# Mutating a nanobody against aspartate 1-decarboxylase

The target is aspartate 1-decarboxylase from Bacteroidota, possibly a single domain of it, and the binder is a 120-residue nanobody.

Target sequence: MKNYIHVLKSKIHRATVTQAELDYFGSITIDKNLMDATDIKPFEKVLITNMRNGARLETYALEGTPGTGEICMNGPSAHLVSPEDEILIMTFAMIPEEMASNHIPKVIFPADRNTRWDVYESQYH

Starting nanobody: EVQLVESGGGLVQPGGSLRLSCAASGFTLRDYIMAWFRQAPGKEREFVAESVLPGRTDYGASVVGRFTMSRDDSKNTVYLQMNSLRAEDTAVYYCAAVNILSLSPDFDYWGQGTLVTVSS

Folding the sequences together gives this model.
Amino acid sequence: MKNYIHVLKSKIHRATVTQAELDYFGSITIDKNLMDATDIKPFEKVLITNMRNGARLETYALEGTPGTGEICMNGPSAHLVSPEDEILIMTFAMIPEEMASNHIPKVIFPADRNTRWDVYESQYH
Amino acid sequence: EVQLVESGGGLVQPGGSLRLSCAASGFTLRDYIMAWFRQAPGKEREFVAESVLPGRTDYGASVVGRFTMSRDDSKNTVYLQMNSLRAEDTAVYYCAAVNILSLSPDFDYWGQGTLVTVSS
């Protein structure tokens, strides 16, 4: 019997929140370039943690206009996250546990209000 | 056992410089985000600097341009070079670490702190 485990798939470390929109259904709008860099798909579930206050929430990703650096918290989640907050945005994949040592998560570090980023390559050694 | 040990704190005059060190043991810096925080008496802990990758360091607004964080992975040590020191830089300075793949916005490991006092 194989055991399946959840592993980190994508992590956007310290993205800057640019907008909060209470009057919309629950989601997070993310500049498409950031989504492409981390392989985050439209409607994919994301875990968000807030570096300012420690808040933790789950929501769904929506594509934002490429190149704008947009990170907009939509709906009730906007009560937990304010513009200019820095957040972690994470996704997970479910893989057979024997594949864990070969798994390479996609991790980026945004800069310049999310319009540029540095990439981390995980090493298993 | 993971340990972070800060050193290099002391008394310095305004406009002076000081270099802090943080020696890490129990893990390899390469896979960790390393940071400096400070806390003045009666105030909340303040972010000072974070090193996420070689060549990528981010600074708090109050110290940018005056402080430089660096890391030496071969010595498992991070540094904070503090220049143009001001009275408001007086605080206990803490080294902190978290695995780069952690889900937490918090740092898992903290040093005991080293006191920096800036006074005339």
């Amino acid at each position: 019997m194989k055991n399946y485990i959840h592993v980190l798939k994508s992590k956007i470390h310290r993205a800057t929140v640019t907008q909060a929109e209470l009057d919309y259904f629950g989601s997070i709008t993310i500049d498409k370039n950031l989504m492409d860099a981390t392989d985050i798909k439209p409607f994919e579930k994301v875990l968000i943690t807030n570096m300012r206050n420690g808040a933790r929430l789950e929501t769904y990703a929506l594509e934002g206009t490429p190149g704008t650096g947009e990170i907009c918290m939509n709906g009730p989640s906007a009560h937990l996250v304010s513009p200019e907050d820095e957040i972690l945005i994470m996704t997970f994949a479910m893989i057979p546990e024997e594949m864990a040592s070969n798994h390479i998560p996609k991790v980026i570090f945004p800069a310049d209000r999310n319009t540029r980023w540095d990439v981390y390559e995980s090493q298993y050694h | 056992e993971v340990q972070l040990v800060e050193s290099g704190g002391g008394l310095v005059q305004p406009g002076g410089s000081l270099r802090l060190s943080c020696a890490a043991s129990g893990f390899t810096l390469r896979d960790y985000i390393m940071a400096w925080f400070r806390q003045a008496p009666g105030k909340e802990r303040e972010f000072v600097a974070e090193s996420v990758l070689p060549g990528r360091t981010d600074y708090g607004a109050s110290v940018v341009g005056r402080f430089t964080m660096s890391r030496d992975d071969s010595k498992n040590t991070v540094y904070l070079q503090m220049n143009s020191l001001r009275a408001e830089d007086t605080a206990v300075y803490y080294c902190a670490a978290v695995n780069i793949l952690s889900l937490s916005p918090d740092f898992d490991y903290w040093g005991q702190g080293t006191l920096v006092t800036v006074s005339s």

The site lies mostly on the target's strands. It mixes charged and polar residues (Lys11, His13, Arg14, Asp118) with hydrophobic and aromatic ones (Leu8, Met90, Phe92, Phe109 and, in a loop, Tyr120). Numbering is sequential along each chain and follows no antibody scheme.

All structures and effects described here come from computer prediction, and none is measured. Each design carries one new mutation and is compared with its parent, the best design up to that point.

## Glutamine in place of Ile100

Glutamine at this CDR3 position is predicted to be harmful. The binder's Ile100 rests against target Tyr120 and hydrogen-bonds through its backbone to target Lys11. The mutant yields no reliable pose, so its contacts are unknown, but a polar amide may be a poor substitute for hydrocarbon beside the tyrosine ring.

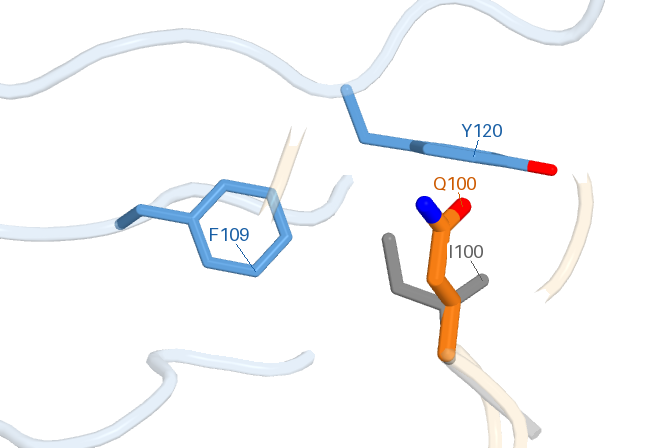
Glutamine in place of Ile100 near target Phe109 and Tyr120, with the old side chain gray, the new one orange and target residues blue. Only one of the repeated predictions is pictured each time, with dashes for its possible hydrogen bonds; the discussion ignores those that don't recur across predictions.

## Lysine in place of Glu50

With lysine at this CDR2 position, the design comes out far behind in the prediction. The binder's Glu50 hydrogen-bonds to target His13 and lies against target Arg14, forming a salt bridge with it. The mutant cannot be placed with confidence, plausibly because charge reversal turns that attraction into repulsion.

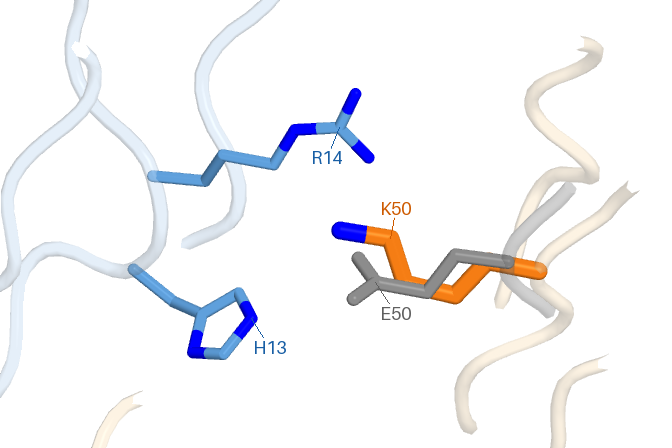
Lysine in place of Glu50, with target His13 and Arg14.

## Aspartate in place of Val52

Aspartate here in CDR2 leaves the prediction essentially level. Like valine, it sits against target Phe109. The binder's Ile33 now reaches that ring too, while its Asp58 gains a salt bridge to target Arg14 but comes near the like-charged target Glu86. These shifts may cancel, and valine stays.

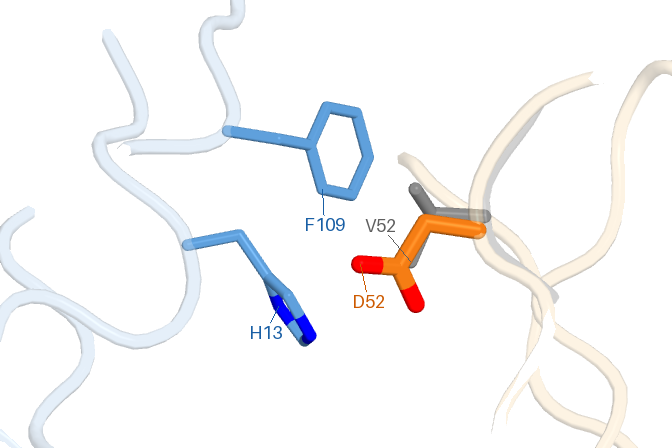
Aspartate in place of Val52, with target His13 and Phe109.

## Proline in place of Ser102

Proline at this CDR3 position scores below the parent. The binder's Ser102 makes a backbone hydrogen bond to target Lys11, and no dependable pose emerges for the mutant. Proline lacks an amide hydrogen and restricts the backbone, either of which could upset that pairing.

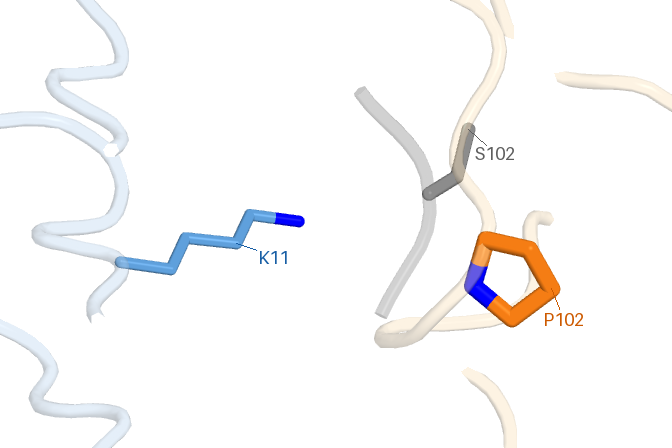
Proline in place of Ser102, laid onto the earlier design's pose, with target Lys11.

## Proline in place of Val52

The modelled interface improves greatly with proline at position 52. It keeps valine's contact with target Phe109, and the binder's Leu101 picks up target Tyr120. The contacts alone hardly explain so large a gain; the compact ring may hold CDR2 in a shape that suits the site. This design becomes the parent.

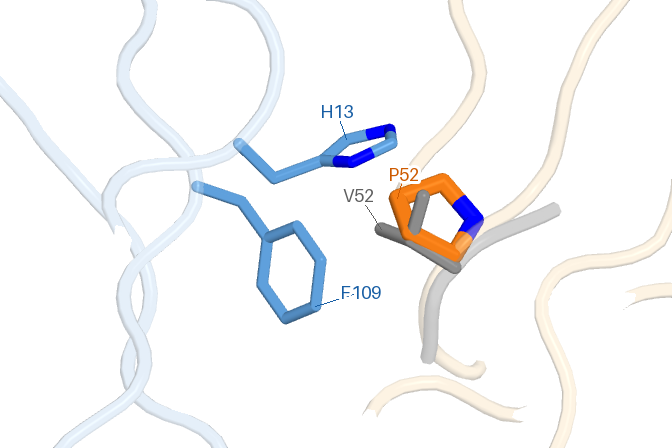
Proline in place of Val52, with target His13 and Phe109.

## Valine in place of Leu103

Shortening this CDR3 side chain to valine is predicted to be helpful. Both residues nestle against target Met90 and Phe92, so the contacts do not reveal why. A smaller, beta-branched side chain may fit this hydrophobic patch with less strain. Val103 joins Pro52 in the parent.

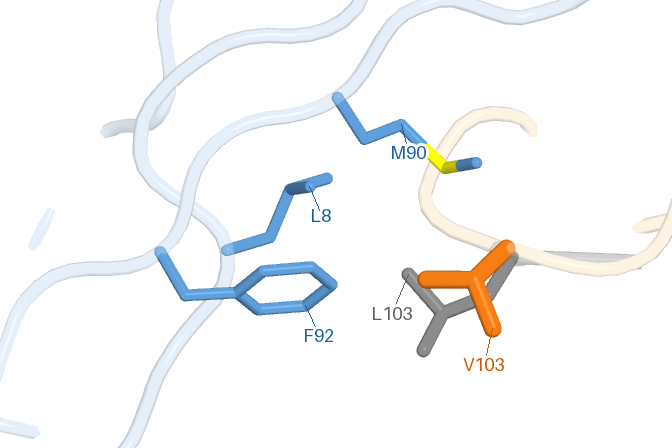
Valine in place of Leu103, with target Leu8, Met90 and Phe92.

## Phenylalanine in place of Asp58

Phenylalanine at this CDR2 position comes out behind in the prediction. The parent's Asp58 has no consistent partner, whereas the new ring leans on target Arg14. The binder's Arg56 gains target Ala111 but loses both its packing against target Phe109 and its hydrogen bond to that residue's backbone. The binder's Leu53 also leaves target Tyr120. The added bulk seems to displace more useful contacts than it supplies.

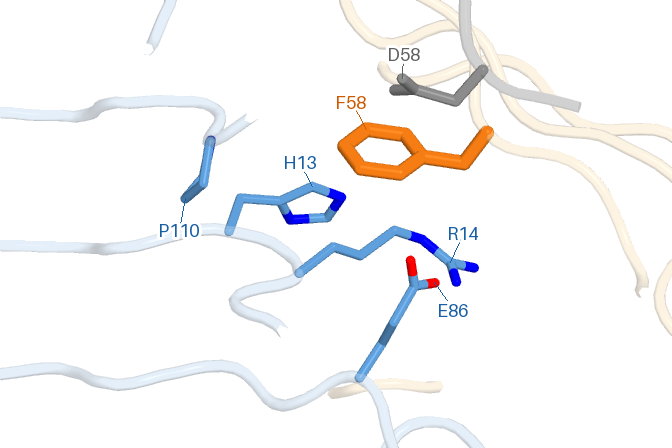
Phenylalanine in place of Asp58, with target His13, Arg14, Glu86 and Pro110.

## Lysine in place of Arg30

This CDR1 mutation is predicted to be harmless. The binder's Arg30 touches target Gln123, while lysine finds no lasting contact, which suggests that the interaction contributes little. With nothing gained, arginine remains.

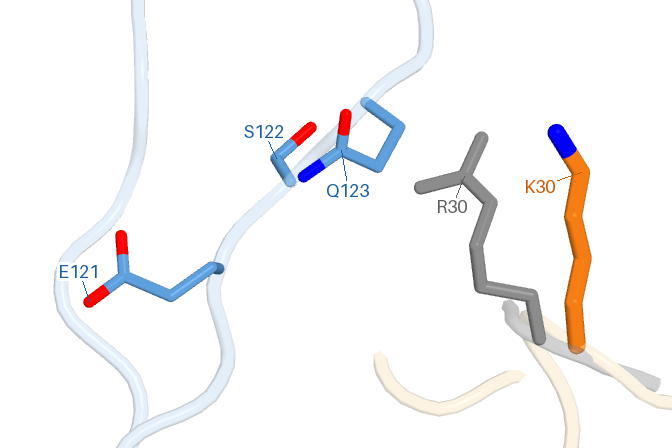
Lysine in place of Arg30, with target Glu121, Ser122 and Gln123.

## Leucine in place of Pro52

The modelled interface deteriorates sharply with leucine at position 52. Leucine still meets target Phe109, but the binder's Ile100 loses its own contact with that ring. Since valine and aspartate perform alike, hydrophobicity does not seem decisive here. Leucine probably both crowds the spot and gives up proline's backbone restraint.

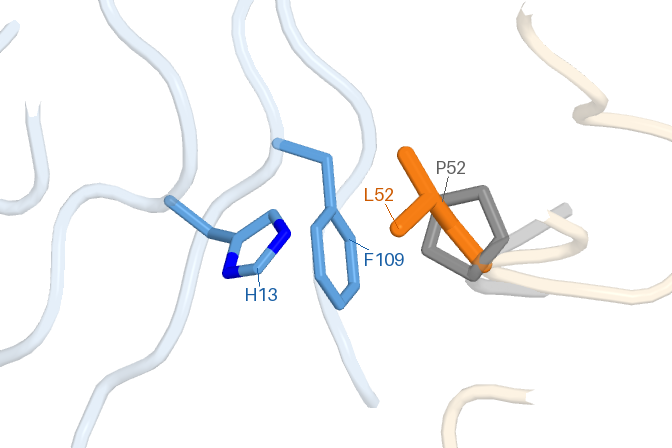
Leucine in place of Pro52, with target His13 and Phe109.

## Glutamate in place of Pro105

Glutamate at this CDR3 position scores about the same as the parent. It preserves proline's packing against target Thr49 and Met51 and adds a salt bridge to the target's Arg56, while the binder's Leu101 loses target Leu8. The new charge pair brings no net benefit, and the mutation is not kept.

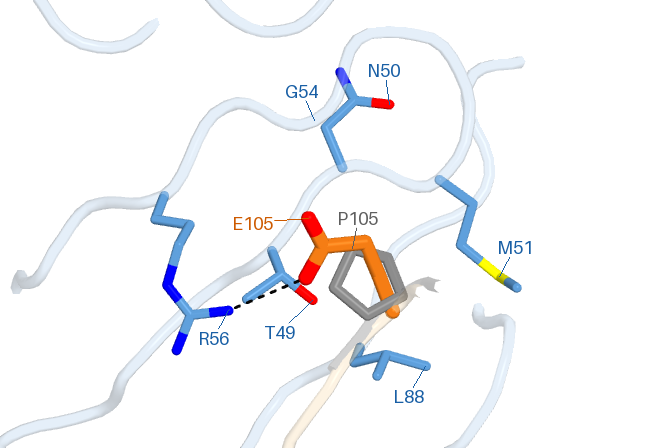
Glutamate in place of the binder's Pro105, with target Thr49, Asn50, Met51, Gly54, Arg56 and Leu88.

## Arginine in place of Leu53

Arginine at this CDR2 position is predicted to be harmful. The binder's Leu53 lies against target Phe109 and Tyr120. Arginine abandons both for packing and a salt bridge with target Asp118, which the binder's Arg56 already pairs with in the parent. Trading aromatic contacts for another approach to that acid appears to be a poor exchange.

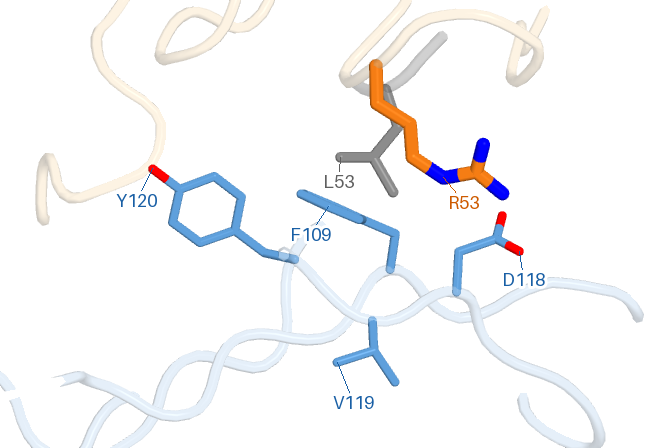
Arginine in place of Leu53, with target Phe109, Asp118, Val119 and Tyr120.

## Glycine in place of Pro105

Glycine at the binder's position 105 makes no appreciable difference to the prediction. Where proline presses on target Thr49 and Met51, glycine only grazes them, along with target Arg56 and Leu88. The backbone of binder Val103 and Ser104 now hydrogen-bonds to the target's Arg56, perhaps compensating. Proline stays, though the position looks tolerant.

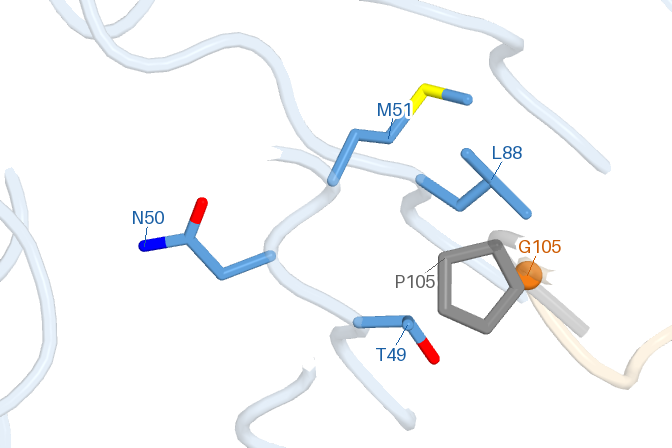
Glycine in place of the binder's Pro105, with target Thr49, Asn50, Met51 and Leu88.

## Histidine in place of Arg56

Histidine at this CDR2 position comes out ahead in the prediction. The binder's Arg56 lies against target Phe109, hydrogen-bonds to the backbone of target Phe109 and Pro110, and forms a salt bridge with target Asp118. Histidine retains the Phe109 packing and hydrogen-bonds to Asp118. Meanwhile, binder Asp58 settles against target Arg14, near Glu86, and binder Leu53 loses target Tyr120.

The polar contacts given up make the gain hard to explain, but a compact ring may serve Phe109 and Asp118 at less cost in flexibility than a long chain. His56 is carried forward with Pro52 and Val103.

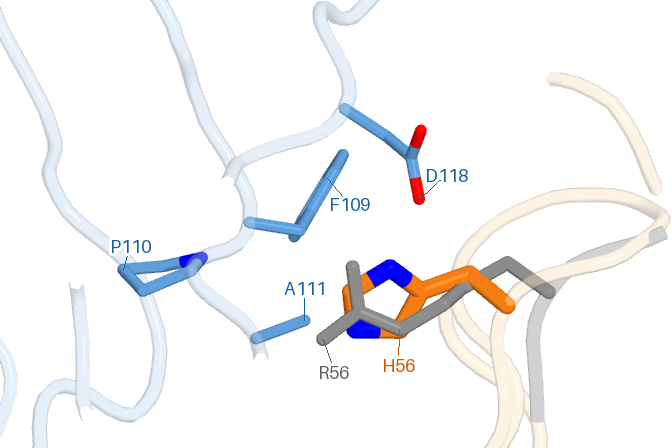
Histidine in place of the binder's Arg56, with target Phe109, Pro110, Ala111 and Asp118.

## Asparagine in place of His56

Asparagine at the same position scores far below the parent. It keeps the hydrogen bond to target Asp118 but no longer packs against target Phe109, and a new salt bridge from binder Asp58 to target Arg14 does not rescue it. Arginine and histidine both reach Phe109, so that contact is probably an important part of this position's role.

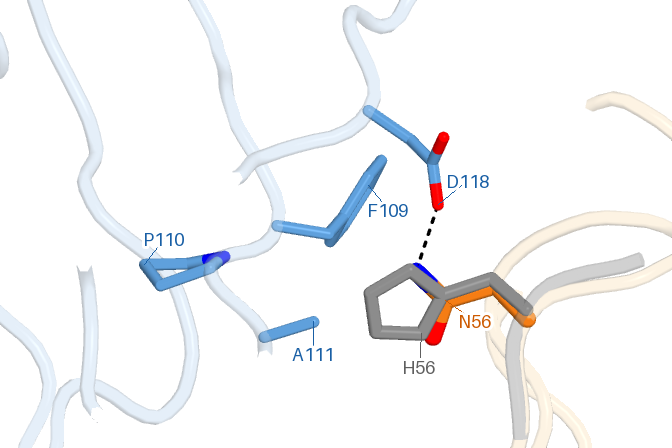
Asparagine in place of His56, with target Phe109, Pro110, Ala111 and Asp118.

## Phenylalanine in place of Arg30

The modelled interface holds steady with phenylalanine at position 30. The ring touches target Gln123, as arginine does, and also reaches target Tyr120. Neither removing contact with lysine nor adding it with phenylalanine matters much, so this position seems peripheral. Arginine is retained.

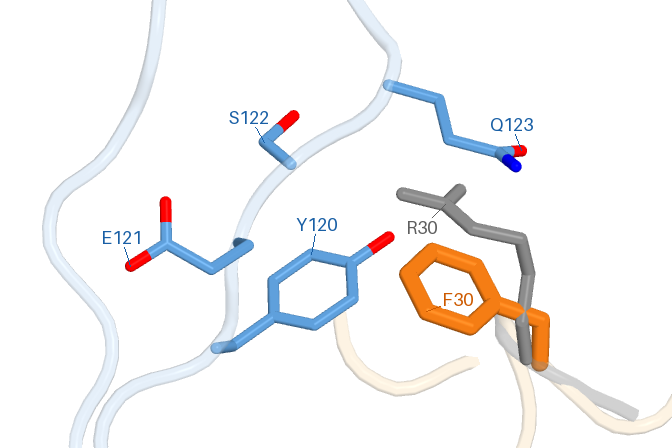
Phenylalanine in place of Arg30, with target Tyr120, Glu121, Ser122 and Gln123.

## Phenylalanine in place of Leu53

With phenylalanine at position 53, the design falls behind in the prediction. It keeps leucine's contact with target Phe109 and extends to target Asp118. Arginine also reaches that acid and also fares worse, suggesting that larger side chains intrude where the binder's residue 56 makes its polar contact.

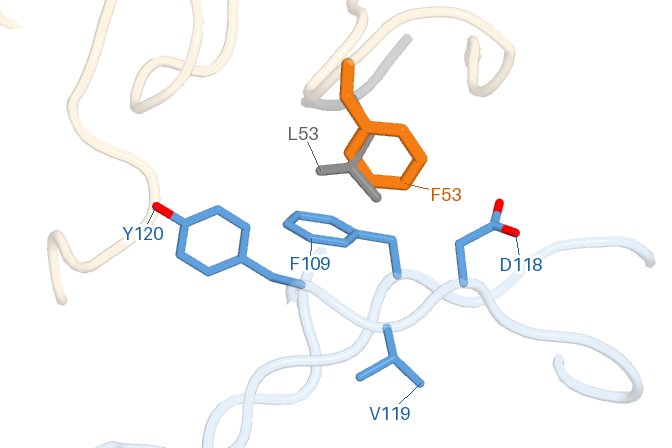
Phenylalanine in place of Leu53, with target Phe109, Asp118, Val119 and Tyr120.

## Glutamine in place of Glu50

Neutralizing Glu50 to glutamine is predicted to be harmful. Glutamine still lies against target Arg14 and hydrogen-bonds to it, but the salt bridge and the hydrogen bond to target His13 are gone. Binder Ile33 gains target Phe109 and binder Asp58 no longer sits close to target Glu86, without making up the loss. Removing the charge costs less than reversing it did, consistent with a preference for an acid here.

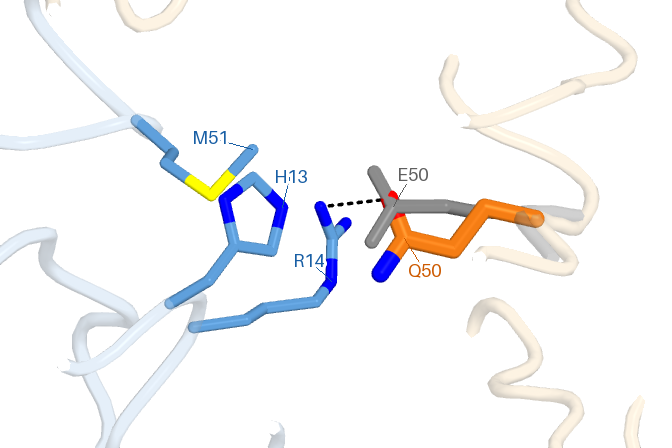
Glutamine in place of Glu50, with target His13, Arg14 and Met51.

## Serine in place of Gly55

Serine at this CDR2 position has a neutral predicted effect. Glycine has no regular target contact, and serine merely brushes target Asp118. The binder's Asp58 is again relieved of its closeness to target Glu86, with no evident benefit, so glycine stays.

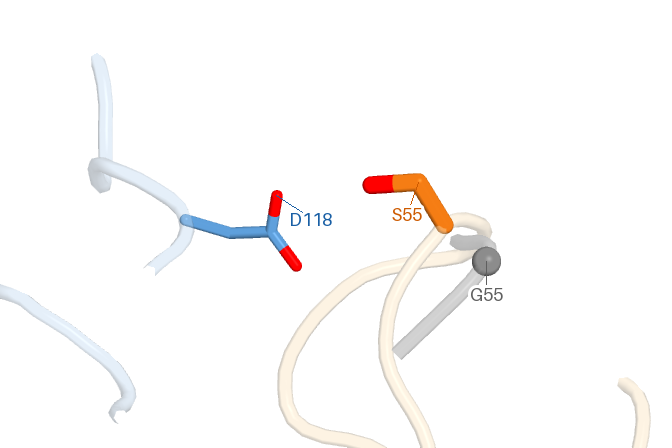
Serine in place of Gly55, with target Asp118.

## The resulting design

The best design carries proline in place of Val52, histidine in place of Arg56 and valine in place of Leu103. It scores far above the starting nanobody, and its interface is predicted with confidence.

Final nanobody: EVQLVESGGGLVQPGGSLRLSCAASGFTLRDYIMAWFRQAPGKEREFVAESPLPGHTDYGASVVGRFTMSRDDSKNTVYLQMNSLRAEDTAVYYCAAVNILSVSPDFDYWGQGTLVTVSS

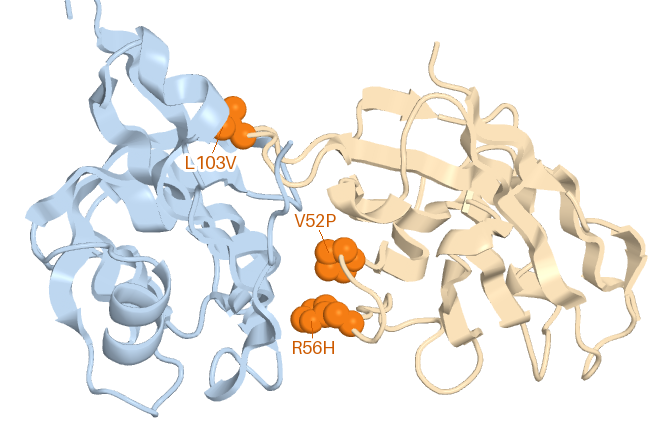
The whole final complex, with the target pale blue, the binder pale orange and the side chains that differ from the start as orange spheres.

## What this target wants from a binder

In CDR2, the predictions favor an acid at binder position 50, facing target His13 and Arg14, and a close fit around target Phe109. That fit comes from proline at 52, leucine at 53 and histidine at 56, which also hydrogen-bonds to target Asp118.

In CDR3, they favor keeping a hydrophobic residue at 100 against target Phe109 and Tyr120, backbone hydrogen bonds from 100 and 102 to target Lys11, and a small hydrophobic residue at 103 on target Met90 and Phe92. Binder Asp31, Ile33, Phe47 and Leu101 also contact the target but are untested, while positions 30, 55 and 105 tolerate the mutations tried.

The predictions argue against a neutral or positive residue at 50, bulkier side chains at 52, 53 and 58, a residue at 56 that misses target Phe109, glutamine at 100 and proline at 102. They also give little reason to pursue a new salt bridge for its own sake, since none of the designs that add one comes out ahead.